Researcher: The target is a HEPN domain-containing protein from Verrucomicrobiota.

Target sequence: MGVELYPTVRAWLTRARNDLANAEFTAGHRSDLFDTVVYHCQQAAEKAMKSYLVSEGLAIPKTHDVGKLVELAAAKHAEFSRLQQIADAITPLATEFRYPADDEAPMPTAQQTHDALAAARRIYEFVLSVLPAETHPV

Starting binder: MPPIIFDARIVKKDGKTIVTFTGRQGDKVTKRVFVFIDEDDDDDDDEIELLRDAFIEYVRQNQ

A model of the two together, with the target as the first chain:
């Protein structure tokens, strides 16, 4: 990755960090907002993965499917495949709890919320570990 | 110092959105191309604005 992309990658990583910070703060203070928490977990993972694709000069899919983003990244850096299961698990959280189904309006459980936070942190931290320190959020 | 002139060109073709940013300062020309794959109804204005702001930052830092 050339230095000309550092501000671009940093901008995406900063947005991912902000979503993760929002999710962590909200989870610690508002158990009635776990649907919002898991949404921001998915957003953090998606933005982190897109920052990696940008760093490699790859085309950016307009998708919420974090599993697909991980597949694309793994073609360039095979260790991304270790994230596949949690990426697939976090993907539905973009929409699953925002629009109640006809017969129910479930809130994520505390366990689902904890797992979403752990997955988002792991994806974000892995992406940081493979990107130059100059691209990390300040 | 000459002023920097920024331009953005957006072309939608064959399920892709191709965004070209150009920064010109005197004889110096900086160009960057990003490609999006259109898969959803998503609004891509926020992502394009993110790229534009980052490109402008890069060009200004490398005057």
């Amino acid at each position: 990755m050339g230095v000309e992309l550092y501000p671009t990658v940093r901008a995406w990583l900063t947005r991912a960090r902000n979503d993760l910070a929002n999710a962590e703060f909200t989870a610690g203070h508002r158990s009635d907002l776990f649907d919002t928490v898991v949404y921001h977990c998915q957003q953090a993972a998606e933005k982190a993965m897109k920052s990696y694709l940008v760093s490699e000069g790859l085309a950016i899919p307009k998708t919420h499917d974090v599993g697909k983003l991980v597949e694309l990244a793994a073609a360039k850096h095979a260790e991304f495949s270790r994230l596949q299961q949690i990426a697939d698990a976090i993907t539905p959280l973009a929409t699953e709890f925002r629009y109640p189904a006809d017969d129910e309006a479930p809130m994520p459980t505390a366990q689902q919320t904890h797992d979403a936070l752990a997955a988002a942190r792991r994806i974000y931290e892995f992406v940081l570990s493979v990107l130059p320190a100059e691209t990390h959020p300040v | 110092m000459p002023p920097i002139i920024f331009d953005a060109r957006i072309v939608k073709k064959d399920g892709k959105t191709i965004v070209t940013f150009t920064g010109r300062q005197g004889d110096k020309v900086t160009k960057r191309v990003f490609v999006f794959i259109d898969e959803d109804d998503d609004d891509d204005d926020d992502e394009i604005e993110l790229l534009r702001d980052a490109f402008i930052e890069y060009v200004r830092q490398n005057q």

Modeller: Every structure and change in binding here is computed, not measured.

Researcher: Before I order the binder mutant Phe36His+Asp44Glu+Leu51Lys+Ala54Gln, does it hurt binding?

Modeller: Yes, predicted binding suffers badly, and no reliable pose emerges. Phe36 originally rests against target Ile60 and Lys62, and Ala54 against target Pro7 and Thr8. Polar replacements may suit these spots poorly, but no single edit can be blamed.

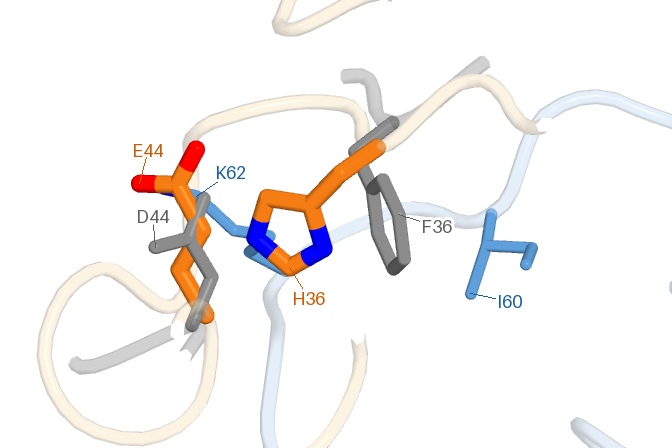
Phe36His+Asp44Glu laid onto the earlier pose by target Ile60 and Lys62, with old side chains gray, new ones orange and target residues blue. These views use one predicted model apiece and draw its polar contacts as dashes; only those that persist from model to model count as bonds in the text.

Researcher: Which way would Asp44Val alone move binding?

Modeller: Sharply downward in the prediction, with no dependable pose. Asp44 lies in an acidic binder loop against target Lys62, so losing negative charge there may matter.

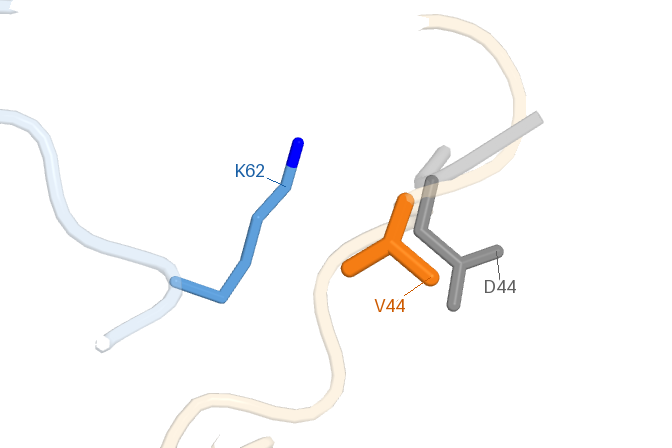
Asp44Val beside target Lys62.

Researcher: Is binding better after Ile37Met+Asp38Trp+Leu50Ile?

Modeller: No, it's predicted to be far worse. The edits disturb Ile37's contact with target Ala59, Asp38's salt bridge to target Lys62, and Leu50's seat on target Ala11, Trp12 and Arg15. Without a trustworthy pose, their effects are hard to trace.

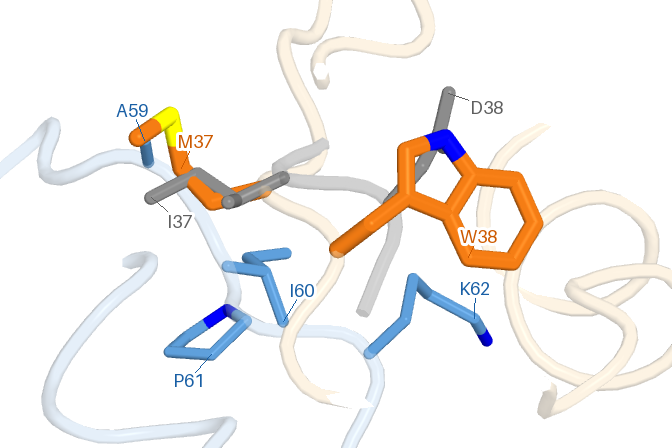
Ile37Met+Asp38Trp near target Ala59, Ile60, Pro61 and Lys62.

Researcher: Would Arg24Ile hurt?

Modeller: Yes, modelled binding drops. Neither side chain at this second-strand position keeps steady contact with the target, so the interface doesn't explain it.

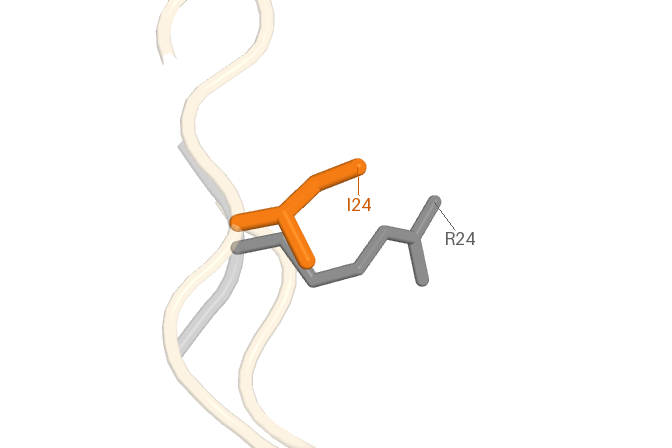
Arg24Ile, with no target residue close enough to draw.

Researcher: Where does Ile37Thr+Leu50Met+Tyr58His take binding?

Modeller: Downward, by prediction. Thr37 keeps the backbone hydrogen bonds to target Ile60 and Lys62 but loses Ala59. In the binder's helix, Met50 keeps leucine's partners, while His58 holds target Glu4 and loses Pro7. Reduced nonpolar contact is a plausible cause.

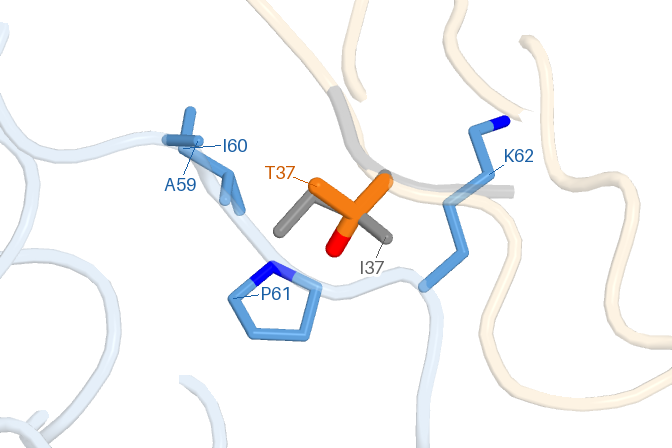
Ile37Thr near target Ala59, Ile60, Pro61 and Lys62.

Researcher: Does Asp40Asn+Asp44Ser+Asp46Val improve binding?

Modeller: No, it's expected to be much weaker, and the pose becomes uncertain. Three negative charges disappear: Asp40 and Asp44 near target Lys62, and Asp46 near target Arg15. That may weaken attraction to those basic residues.

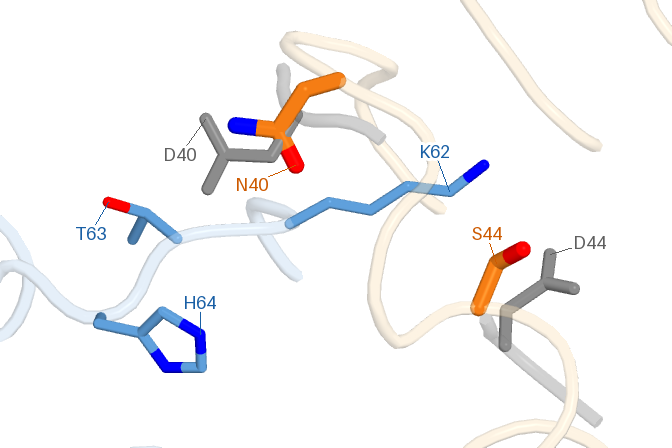
Asp40Asn+Asp44Ser near target Lys62, Thr63 and His64.

Researcher: Before I order Ile37Met by itself, does it cost anything?

Modeller: Yes, predicted binding falls. Methionine keeps both the contact with target Ala59 and the backbone bonds, so the contacts give no reason. Isoleucine's branched shape may support the binder's third strand better.

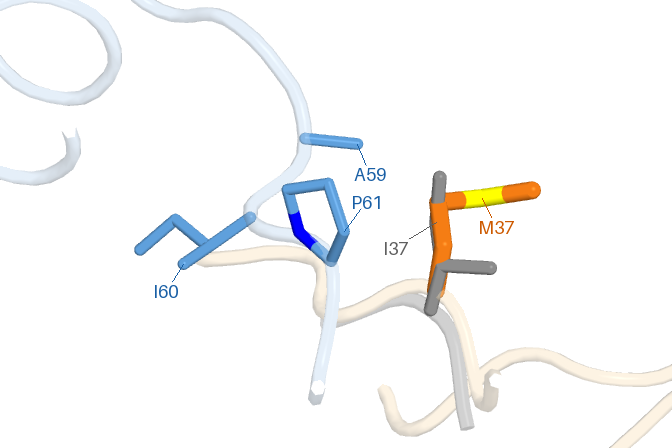
Ile37Met beside target Ala59, Ile60 and Pro61.

Researcher: In what direction would Phe36Gly+Asp40Glu+Leu51Val move things?

Modeller: Far downward, computationally, with no convincing pose. Glycine removes the ring lying on target Ile60 and Lys62 and may loosen the strand. Asp40 and Leu51 only graze the target, though their edits could contribute.

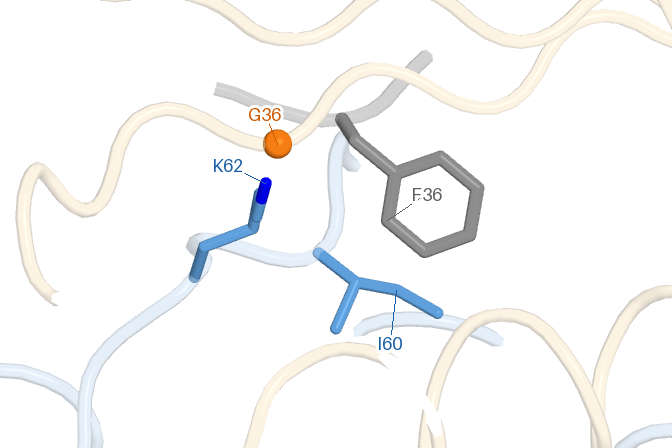
Phe36Gly beside target Ile60 and Lys62.

Researcher: Is Arg32Asp+Ile37Leu+Asp44Glu+Leu50Glu any better?

Modeller: No, the prediction is much worse, and the placement is unreliable. Glu50 puts a charge where leucine covers target Ala11 and Trp12. That could be costly, but three other edits come with it.

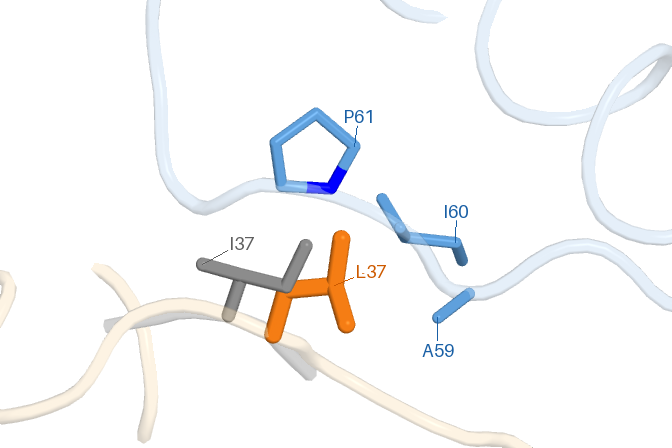
Ile37Leu near target Ala59, Ile60 and Pro61.

Researcher: Does Arg32Gln hurt binding?

Modeller: No, it's predicted to help greatly. Arg32, on the third strand, only brushes target Leu5, whereas glutamine hydrogen-bonds to the backbone of target Glu4. The shorter, neutral amide probably anchors this end of the strand. This mutant becomes the current lead.

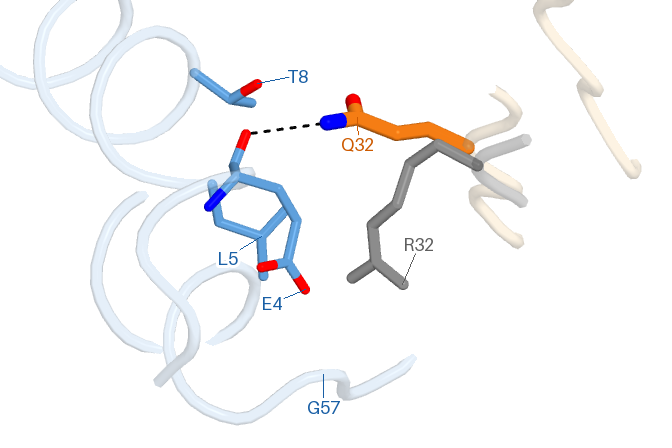
Arg32Gln near target Glu4, Leu5, Thr8 and Gly57.

Researcher: Which way does Glu47Thr move binding from there?

Modeller: Downward, in the model. In the current lead, the helix residue Glu47 forms salt bridges with target Lys50 and Lys62. Threonine still touches target Trp12 but loses both bridges, which apparently outweighs removing a like charge near target Glu46.

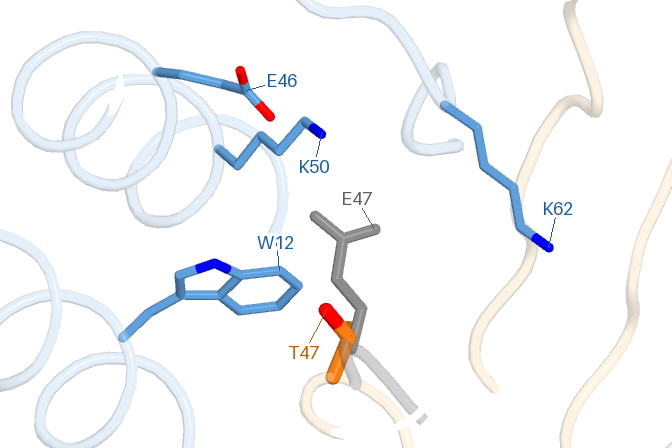
Glu47Thr among target Trp12, Glu46, Lys50 and Lys62.

Researcher: Is binding better after Glu39Val?

Modeller: Not better; it's predicted to be about the same. This loop position trades contact with target Lys62 for Pro61, suggesting its charge is dispensable. The current lead keeps Glu39.

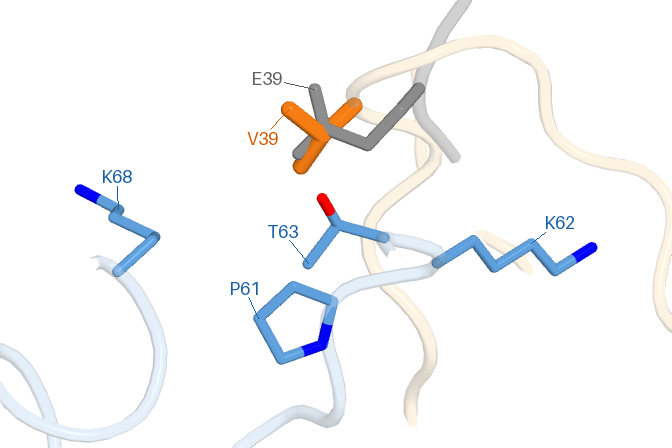
Glu39Val near target Pro61, Lys62, Thr63 and Lys68.

Researcher: Before Phe36Tyr goes on the order sheet, does it do harm?

Modeller: Yes, predicted binding suffers heavily. Tyrosine still lies against target Ile60 and Lys62, but binder Leu51 loses its contact with target Trp12. The added hydroxyl may crowd this largely nonpolar junction.

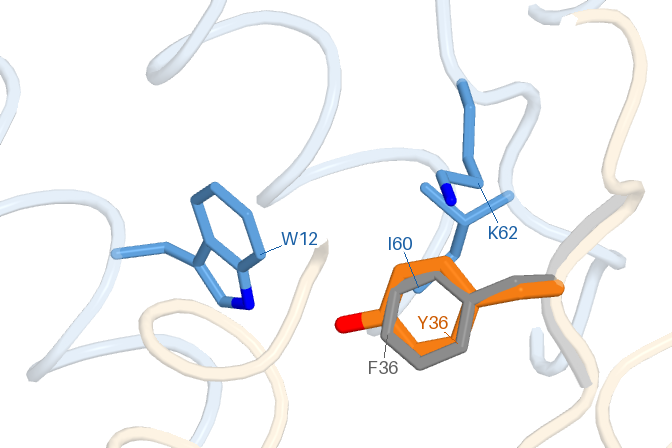
Phe36Tyr among target Trp12, Ile60 and Lys62.

Researcher: And where would Phe36Tyr+Asp38Asn+Asp44Val send binding?

Modeller: Well below the current lead, by prediction. Tyr36 keeps target Ile60 but loses Lys62, and Asn38 makes only glancing contact. Val44 settles against target Lys62 and binder Ile37 gains target Pro61, yet neither makes up the loss.

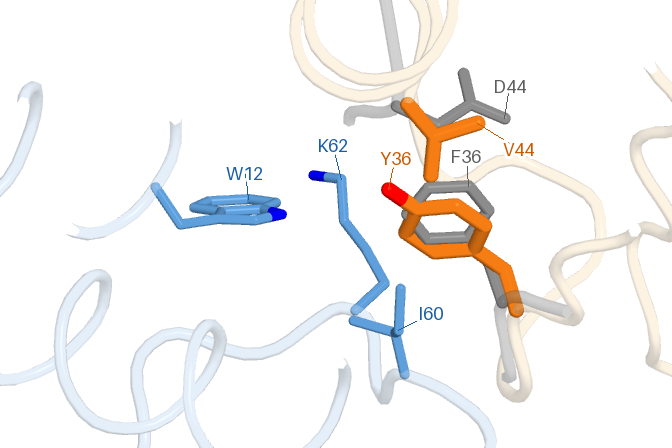
Phe36Tyr+Asp44Val near target Trp12, Ile60 and Lys62.

Researcher: Is binding better with Ala8Lys+Leu51Met+Ala54Gly?

Modeller: Better, yes, in the prediction. Flexible Met51 keeps target Trp12 and also reaches target Val54. Binder Lys8 makes no steady contact, Gly54 loosens its hold on target Pro7 and Thr8, and binder Phe34 loses target Thr8. Methionine's reach may explain the gain, but it isn't isolated. All three edits join the current lead.

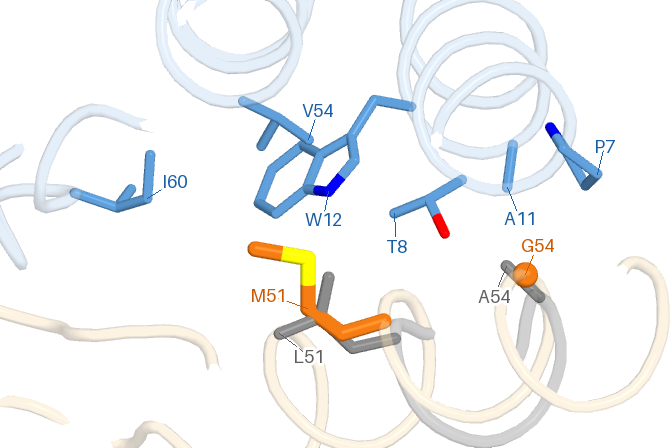
Leu51Met+Ala54Gly near target Pro7, Thr8, Ala11, Trp12, Val54 and Ile60.

Researcher: Would Lys12Phe+Glu39Tyr+Tyr58Ile hurt?

Modeller: Yes, computed binding declines. Phe12 removes a like charge near target Lys62, and Ile58 keeps target Glu4 and Pro7. However, Tyr39 loses target Thr63 and binder Phe36 loses target Lys62. New contacts, including a salt bridge from binder Asp45 to that lysine, don't appear to compensate.

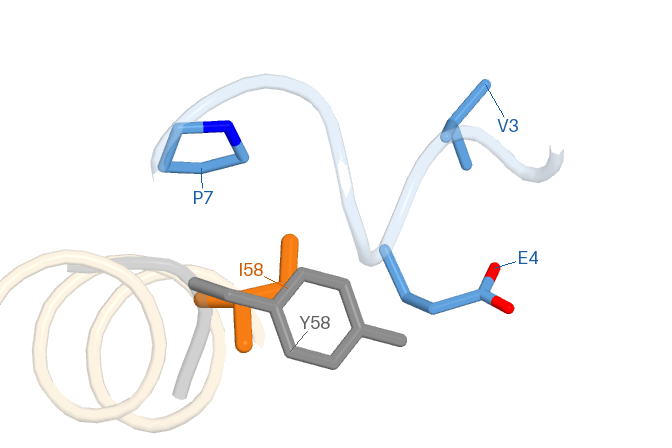
Tyr58Ile beside target Val3, Glu4 and Pro7.

Researcher: Which direction for Phe34Arg+Ile37Leu+Met51Phe?

Modeller: Steeply downward, as predicted, with no credible pose. Arginine brings charge to the ring's place against target Leu5, leucine alters the paired strand, and a rigid ring replaces methionine beside target Trp12 and Val54. Any could be responsible.

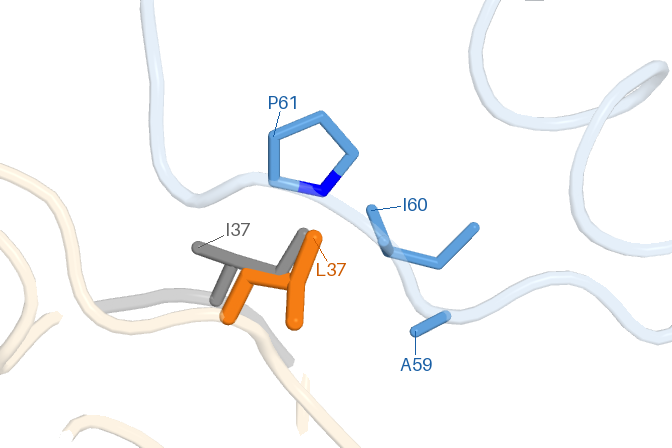
Ile37Leu beside target Ala59, Ile60 and Pro61.

Researcher: Does Lys12Asp+Asp42Val+Asp44Val+Gly54Ala make binding better?

Modeller: Yes, it's predicted to improve, and this becomes the current lead. Asp12 removes a positive charge near target Lys62. Val42 nestles against target Lys62, Thr63 and His64, Val44 stays on Lys62, and binder Asp40 gains hydrogen bonds to Thr63 and the Lys62 backbone. Ala54 restores contact with target Pro7 and Thr8, though Met51 loses target Val54. The credit can't be divided. Asp44Val alone was very damaging in the starting design, so its effect seems to depend on context.

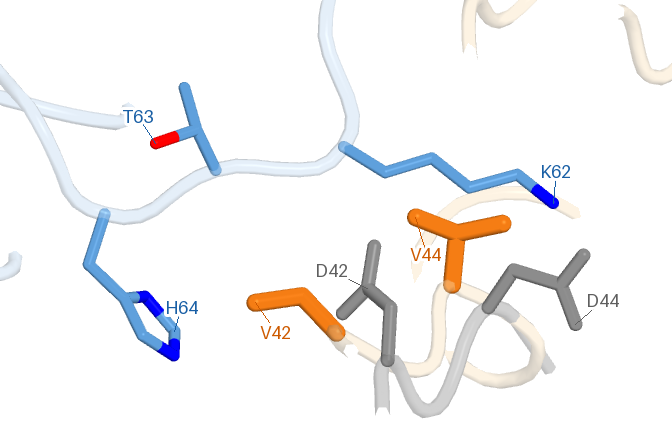
Asp42Val+Asp44Val against target Lys62, Thr63 and His64.

Researcher: Before I order Asp12Ser+Phe36Pro+Leu50Asn, does it hurt?

Modeller: Yes, predicted binding suffers severely, and no firm pose remains. Proline removes the ring from target Ile60 and Lys62 and tends to break strands. Asparagine is a shorter, polar substitute against target Ala11, Trp12 and Arg15. Both are plausible causes, and Ser12 isn't ruled out.

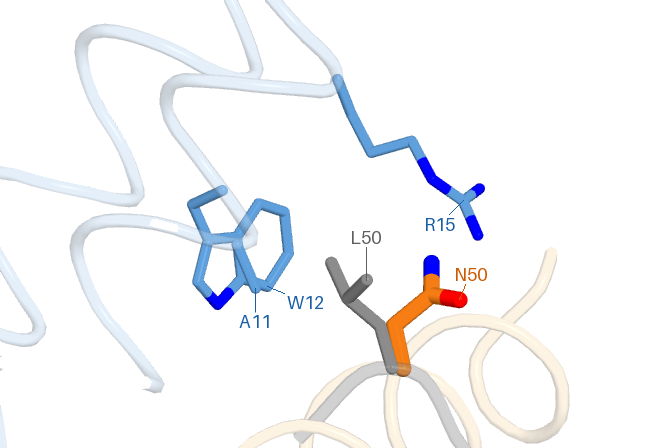
Leu50Asn laid onto the earlier pose beside target Ala11, Trp12 and Arg15.

Researcher: Which design comes out best overall?

Modeller: The one carrying Ala8Lys+Lys12Asp+Arg32Gln+Asp42Val+Asp44Val+Leu51Met, with position 54 back to alanine. Its modelled interface is confident, and it's predicted to bind far better than the start.

Final binder: MPPIIFDKRIVDKDGKTIVTFTGRQGDKVTKQVFVFIDEDDVDVDDEIELMRDAFIEYVRQNQ

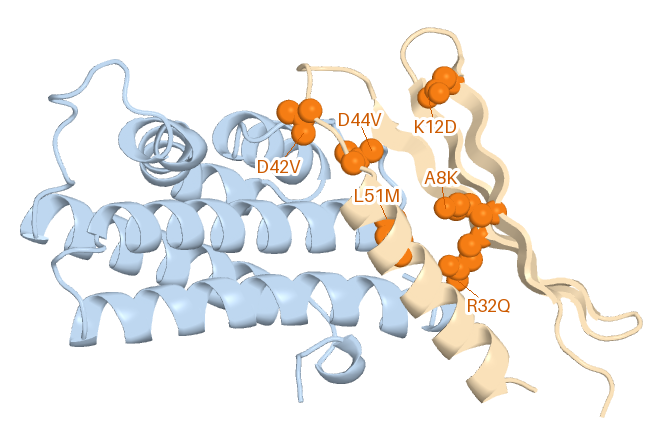
The final complex, with the target pale blue, the binder pale orange and side chains that differ from the start as orange spheres.

Researcher: So what does this target want from a binder?

Modeller: The predictions favor a strand that pairs with the target's Ile60 to Lys62 backbone through binder Val35 and Ile37. It needs phenylalanine at 36, prefers isoleucine at 37, and gains strongly from glutamine at 32 reaching the target's Glu4 backbone. Phe34 covers target Leu5 and Thr8.

Alongside, they favor a helix with nonpolar Leu50 and Met51 against target Trp12, a small residue at 54, Tyr58 on target Pro7, and glutamate at 47 near the target's lysines. Around target Lys62, the best design mixes Asp38's salt bridge and Asp40's hydrogen bonds with valines at 42 and 44.

They argue against even an added hydroxyl at 36, and against stripping loop acids without compensating changes. Polar residues at 50 and a charge at 34 also look risky, though those appear only in combined mutants.